Client: What is the target, and where does the binder sit?

Consultant: It is a bacterial HEPN domain-containing protein. The binder, a nanobody, sits on a mostly helical, largely acidic surface and the loops beside it. All structures and binding effects here are model predictions, so experiments might show something different.

Client: Here is the target sequence: MSRDVLGDHVAAWMQRAAADLAAAEHDLRAEPPLLADVVFHCQQSAEKALKALLTAQGVPFGKTHVIGELAAKLTERDSGFEPLLREAARLTVYAWRYRYPGDFVEPPHDEAVEALEVAQTLFDAVRERLARRR

And the starting nanobody: QVQLVESGGGLVQAGGTLKLSCAASGSSARIYRMAWYRQAPGKQRELVASIGSAGITRYADSVKGRFTISKDNAENTLYLRMNSLKPEDTAVYYCKALALGDGNTYEYWGQGTQVTVSS

Structure prediction before any mutation:
Amino acid sequence: MSRDVLGDHVAAWMQRAAADLAAAEHDLRAEPPLLADVVFHCQQSAEKALKALLTAQGVPFGKTHVIGELAAKLTERDSGFEPLLREAARLTVYAWRYRYPGDFVEPPHDEAVEALEVAQTLFDAVRERLARRR
Amino acid sequence: QVQLVESGGGLVQAGGTLKLSCAASGSSARIYRMAWYRQAPGKQRELVASIGSAGITRYADSVKGRFTISKDNAENTLYLRMNSLKPEDTAVYYCKALALGDGNTYEYWGQGTQVTVSS
Repeated sequence: MSRDVLGDHVAAWMQRAAADLAAAEHDLRAEPPLLADVVFHCQQSAEKALKALLTAQGVPFGKTHVIGELAAKLTERDSGFEPLLREAARLTVYAWRYRYPGDFVEPPHDEAVEALEVAQTLFDAVRERLARRR
Repeated sequence: QVQLVESGGGLVQAGGTLKLSCAASGSSARIYRMAWYRQAPGKQRELVASIGSAGITRYADSVKGRFTISKDNAENTLYLRMNSLKPEDTAVYYCKALALGDGNTYEYWGQGTQVTVSS
């Protein structure tokens, strides 16, 4: 795969991650706020951002929603943002927690705001790393 | 580079109140989380309270309802108001900042300030 084609694939992952952040921000502003959707999109954004970075590094990954699995692969190669990866790994639960009948009703508002803060900070870190040479 | 300088420690009687401050200076790096940690003699350093850039706070169970973390973004200063102090709160209290720069996370620590709570 040429570097131009690989770079397009990375950009596609990042565009999808950005769309999830935009959706989370929109859902937080809804009346009433759609807090379950907020935290779901935060998990989705984090997952896609880490997949973008792994793709850029040529590191294979499976179909997974587990942020910790993706984070572990990145930490093996580079520990430069491991504390943030550890925080992001806590978003994994939102892939399923508030999505099905019989689950918890909705997260607390503060929990959704914090999830968005973590997801946005992770997205920024990944974008900055992708902008570095190599 | 972020420099963190704590102040406000001292000797206080059980049941008393102290307010710790942590002035942050320098740096082109973006601070996204600040926290207070403490370390009693012979123990590992432990989280007391943290605050994120959106203002969401978290507390150790042992201090909930007694301690309040806050941040003055204009002054770039982190605070810890400690009420109803107990002898087990005796420790060196450290300010910590997590920052993002060029895709890396950086941890910054202050020098610590001693809090001693007498019976």

Numbering runs sequentially along each chain, with no antibody scheme. What happens with the nanobody mutations R33S, G103D and N104A together?

Consultant: R33, in CDR1, forms salt bridges with the target's E87, E114 and E117. In CDR3, the G103 backbone hydrogen-bonds to target E128 and R129, while N104 rests on target G80 and hydrogen-bonds to R129 and R132. Predicted affinity falls sharply, and no reliable binding pose emerges. With three changes at once, none can be singled out.

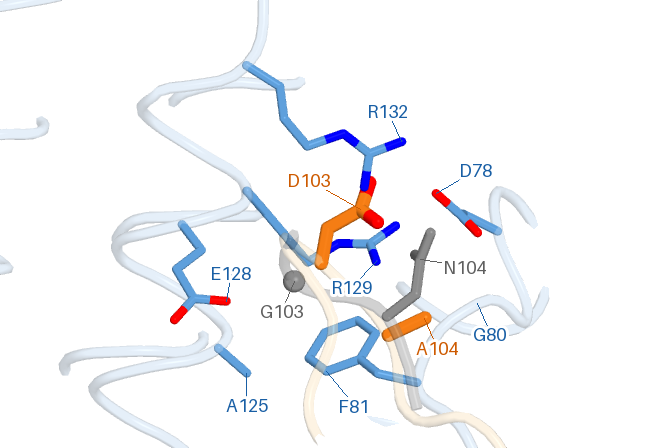
G103D and N104A near target G80, E128, R129 and R132, with old side chains gray, new ones orange and target residues blue. Only one of the repeated predictions is pictured each time, with dashes for its possible hydrogen bonds; the discussion ignores those that don't recur across predictions.

Client: What about G103N alone?

Consultant: This gives a side chain to the glycine whose backbone meets target E128 and R129. Predicted affinity drops steeply, and the nanobody cannot be placed with confidence. Glycine fits tight spaces and adopts backbone angles that other residues resist, and the loop may need either property.

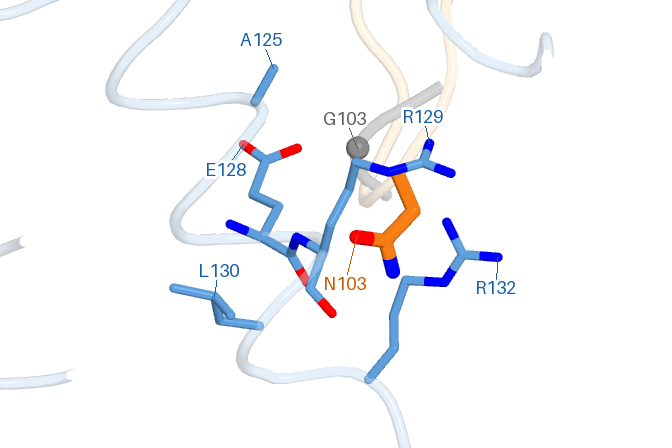
G103N beside target E128, R129 and R132.

Client: And G103Y?

Consultant: A large aromatic ring replaces that glycine against target E128 and R129. There is a large decrease in predicted affinity, with no dependable pose. The ring probably cannot fit while the backbone keeps its hydrogen bonds.

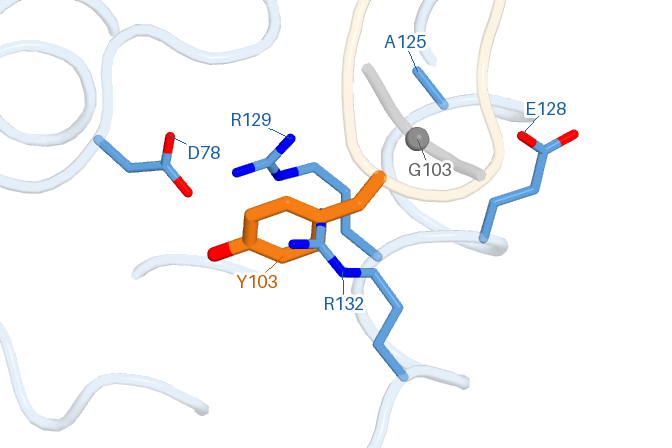
G103Y beside target E128, R129 and R132.

Client: How does the mutant with R30K, L100Y and D102W fare?

Consultant: R30 in CDR1 pairs with target D124. In CDR3, L100 lies against target D124 and A125, and the D102 backbone hydrogen-bonds to E128 and R132. Predicted affinity falls a long way, leaving the binding mode uncertain. Two bulky rings may crowd the helix, though their effects are not separated from that of R30K.

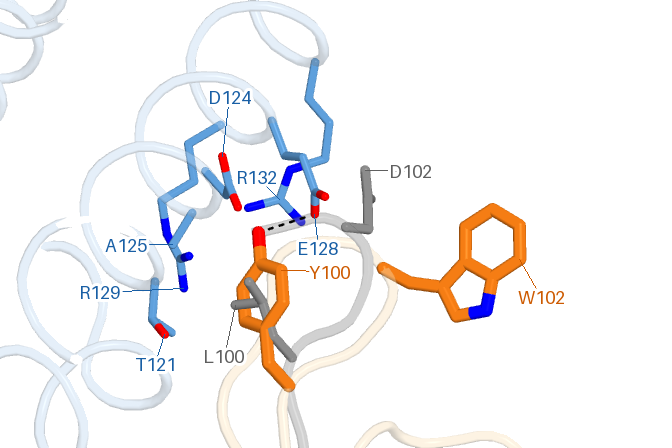
L100Y and D102W near target D124, A125, E128 and R132.

Client: What does T105E do?

Consultant: T105 in CDR3 makes a backbone-to-backbone hydrogen bond with target G80 and nestles against F81 and L84. Predicted affinity decreases greatly, and no trustworthy complex forms. A charged glutamate is likely a poor match for those hydrophobic neighbors.

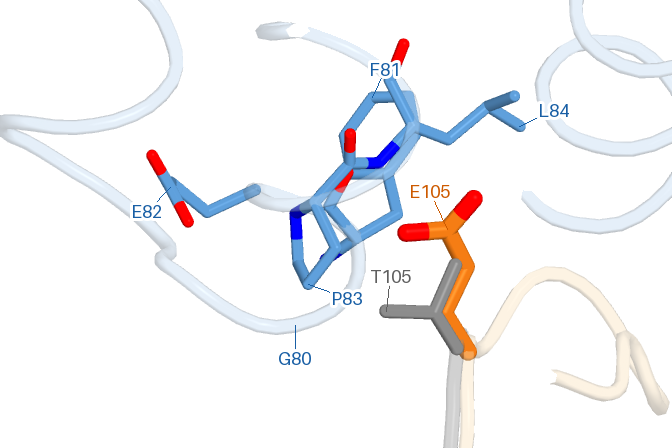
T105E near target G80, F81 and L84.

Client: What about G103A?

Consultant: It adds just a methyl group where the nanobody backbone bonds to target E128 and R129. Predicted affinity falls sharply, with no settled pose. That so small an addition matters suggests a very close fit or a backbone shape that favors glycine.

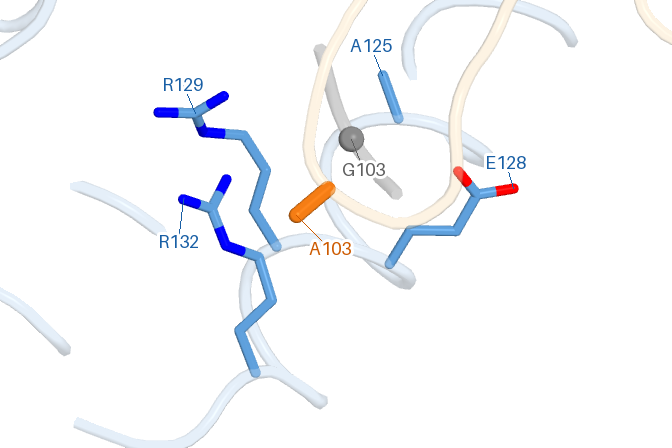
G103A beside target A125, E128 and R129.

Client: And R33A with L98I and L100S?

Consultant: R33 bridges to target E87, E114 and E117, L98 in CDR3 only grazes E87, and L100 covers D124 and A125. The result is a steep fall in predicted affinity and an unresolved pose. Losing the positive charge or the leucine packing could each contribute.

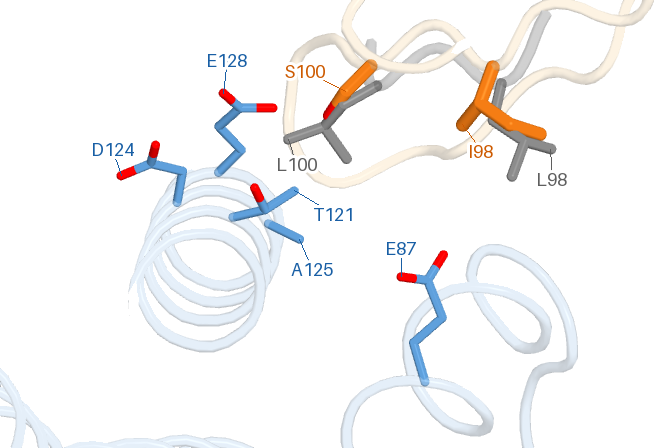
L98I and L100S near target E87, D124 and A125.

Client: How about Y32G, S53H and D102P?

Consultant: Y32 in CDR1 leans on target T121, S53 in CDR2 hydrogen-bonds to E117 through backbone and side chain, and the D102 backbone meets E128 and R132. Predicted affinity decreases heavily, and the model finds no convincing placement. The mutant removes a ring, enlarges a serine and constrains CDR3, so the cause is unclear.

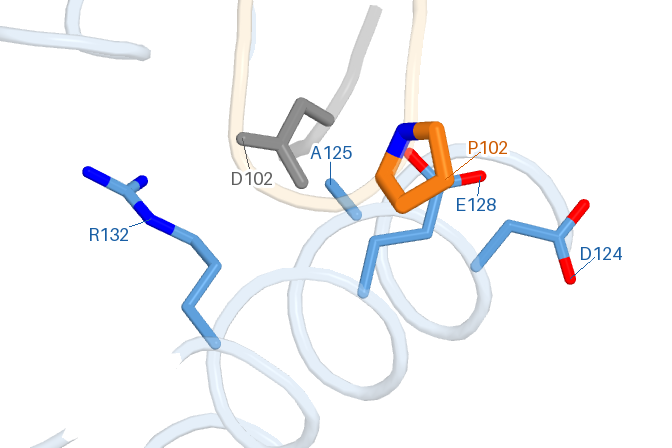
D102P near target E128 and R132.

Client: What happens with S53P?

Consultant: This replaces the serine that hydrogen-bonds to target E117. Predicted affinity falls far, again without a reliable pose. Proline has neither a hydroxyl nor a backbone NH to offer the carboxylate, and it may also distort CDR2.

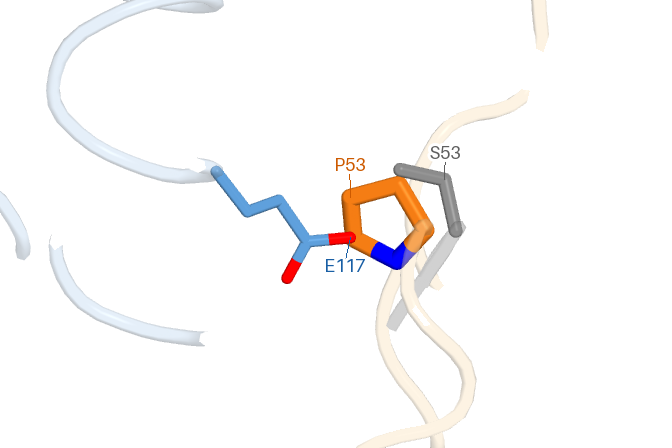
S53P beside target E117.

Client: And I56V?

Consultant: I56 in CDR2 sits against target D110 and V113. Predicted affinity rises, making this mutant the running best. Valine touches the same residues, so the contacts do not explain the gain, though a shorter side chain may fit more easily.

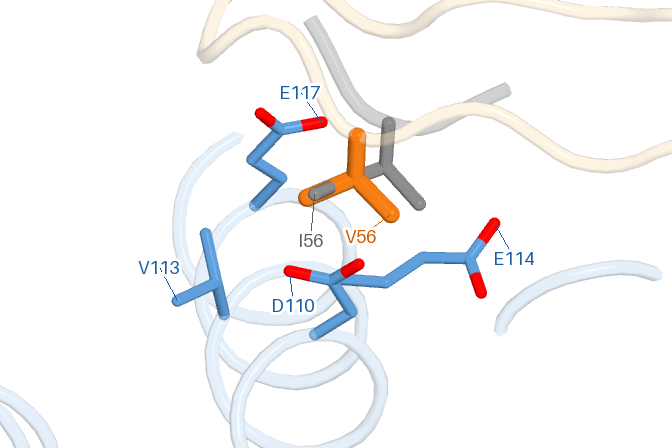
I56V near target D110 and V113.

Client: What does G103Y do with V56 in place?

Consultant: The glycine backbone still bonds to target E128 and R129 in the running best. With tyrosine, predicted affinity drops sharply and the pose becomes uncertain. The CDR2 change evidently does nothing to accommodate a ring in CDR3.

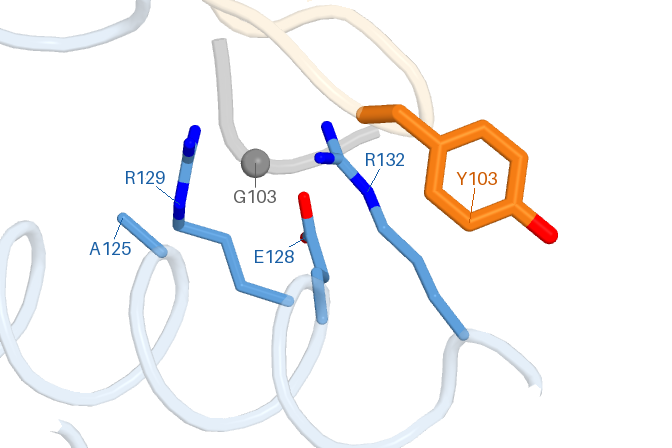
G103Y near target A125, E128, R129 and R132.

Client: What about R33K?

Consultant: In the running best, R33 forms salt bridges with target E87 and E114. Predicted affinity increases, and K33 is carried forward alongside V56. Lysine keeps only the E87 bridge, so the contacts give no clear reason for the increase. It does preserve a positive charge facing acidic residues.

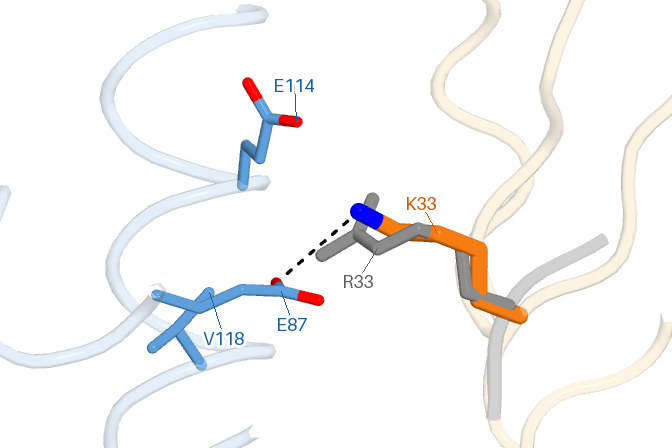
R33K near target E87 and E114.

Client: How do A54R, V56A and R58K do together?

Consultant: All are in CDR2. A54 touches target E117 and hydrogen-bonds to it through the backbone, V56 rests on D110 and V113, and R58 pairs with E114. Predicted affinity rises, and this becomes the running best, with K33 retained.

R54 keeps the backbone bond, reaches target E25 for a salt bridge, and lies along V113, L116 and E117. A56 contacts target V113 and E114. The backbones of nanobody G55 and A56 now also bond to target E117, and nanobody T57 bonds to D110. K58 keeps the E114 bridge, though it lies near the like charge of target R90. Plausibly the small alanine lets the loop settle while arginine extends its reach, but no mutation is isolated.

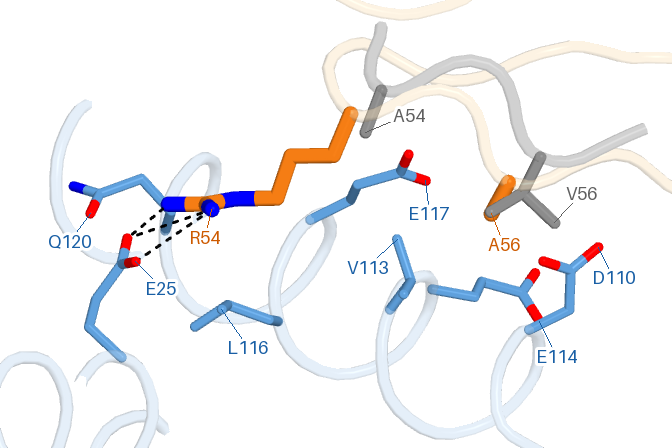
A54R and V56A near target E25, V113, E114, L116 and E117.

Client: And A56K from there?

Consultant: A56 fits against target V113 and E114, with its backbone bonded to E117. Predicted affinity decreases sharply. Lysine gains a salt bridge with target D110 but gives up alanine's contacts, and the bonds from nanobody G55 to E117 and T57 to D110 disappear. The long side chain seems to displace the loop, costing more than the charge pair returns.

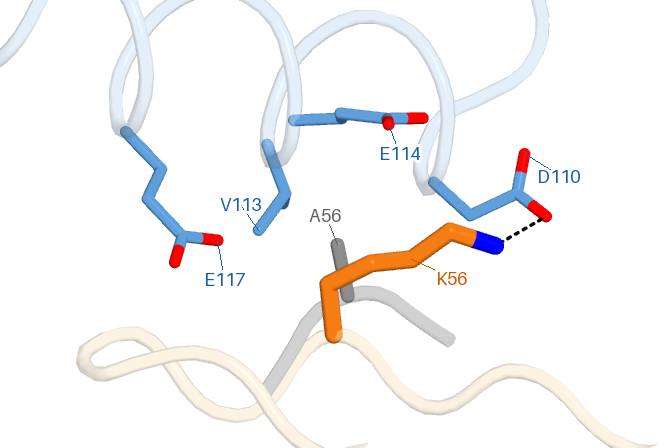
A56K near target D110, V113, E114 and E117.

Client: What about G103P?

Consultant: This puts a rigid ring at the glycine bonded to target E128 and R129. A large fall in predicted affinity follows. Proline keeps the R129 bond and touches R132, but both it and nanobody D102 lose their backbone bonds to target E128. Nanobody T57 also lets go of target D110. New contacts, including nanobody K33 with target E114, apparently do not compensate. Proline's missing NH and restricted backbone are likely causes.

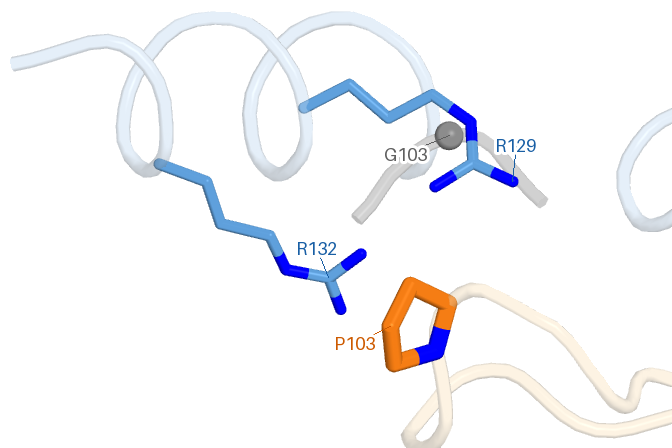
G103P beside target R129 and R132.

Client: How does the mutant with G52L, D102E and N104H fare?

Consultant: G52 in CDR2 just brushes target E117. D102 has backbone bonds to target E128 and R132 plus a salt bridge to R132, and N104 touches G80 and bonds to R129 and R132. Predicted affinity falls steeply, with no credible pose. Each replacement is larger, so crowding in either loop is possible.

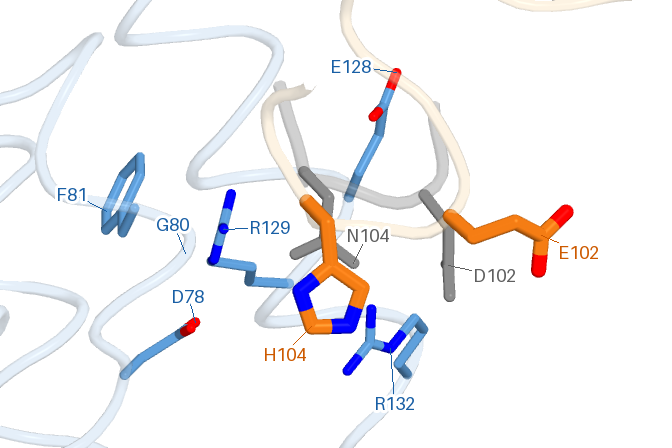
D102E and N104H near target G80, E128, R129 and R132.

Client: And G103N with N104G and T105G?

Consultant: These neighbors hold target E128 and R129 through G103, R129 and R132 through N104, and G80, F81 and L84 through T105. Predicted affinity decreases greatly. N103 and G104 only skim the target, and G105 keeps just the backbone bond to G80. Nanobody L100 loses target D124 and D102 loses its E128 bond, although nanobody R30 gains a bridge to E128. Glycines further along apparently cannot substitute for one at 103, and they strip away contacting side chains.

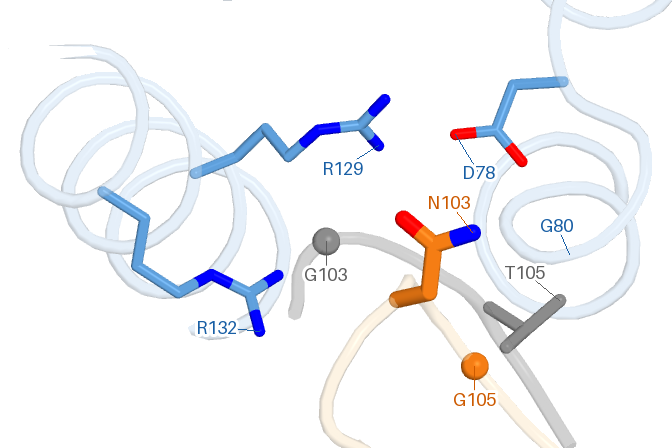
G103N and T105G near target G80, R129 and R132.

Client: What does G52N do?

Consultant: G52 has only a faint contact with target E117. Predicted affinity falls. Asparagine hydrogen-bonds to target E114 and presses on E117, and nanobody K33, S53 and R54 gain polar contacts with those glutamates. However, the backbones of nanobody R54, G55 and A56 all lose their bonds to E117, which suggests that this backbone grip is worth more than the added contacts.

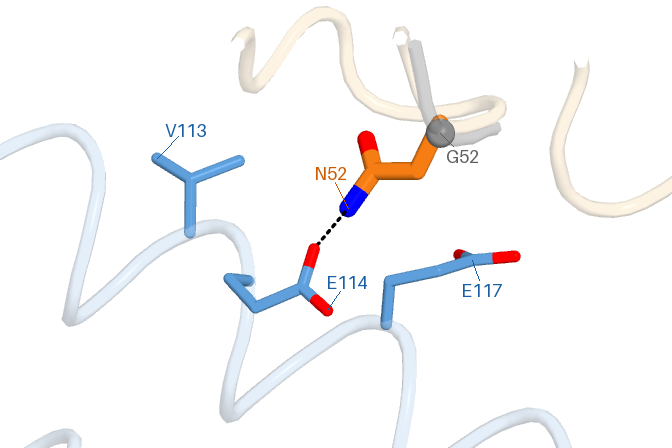
G52N near target V113, E114 and E117.

Client: Which design is best overall?

Consultant: The one carrying R33K, A54R, I56A and R58K relative to the start. Its predicted affinity is far higher, and its interface is modelled with confidence.

Its sequence is: QVQLVESGGGLVQAGGTLKLSCAASGSSARIYKMAWYRQAPGKQRELVASIGSRGATKYADSVKGRFTISKDNAENTLYLRMNSLKPEDTAVYYCKALALGDGNTYEYWGQGTQVTVSS

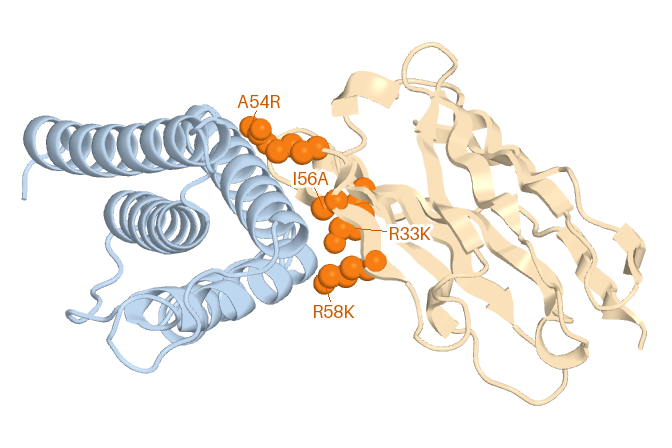
The whole final complex, with the target pale blue, the nanobody pale orange and side chains that differ from the start as orange spheres.

Client: So what does this target want from a binder?

Consultant: The predictions favor two closely fitted loops. In CDR2, the backbone of positions 54 to 56 cradles target E117, with glycine at 52, a small residue at 56 and T57 bonding to target D110. Positive side chains at nanobody 33, 54 and 58 meet target E87, E25 and E114 respectively, though the latter two were changed only as part of a group. Nanobody Y32 and L100 supply packing on target T121 and around A125.

In CDR3, the predictions favor glycine at 103, with D102 and N104 helping to hold target E128, R129 and R132, and an uncharged threonine at 105 against F81 and L84. They argue against any tested replacement of G103, proline at 53, glutamate at 105, lysine at 56 and added bulk at 52. Above all, they disfavor gaining a side-chain contact at the cost of the loops' backbone hydrogen bonds.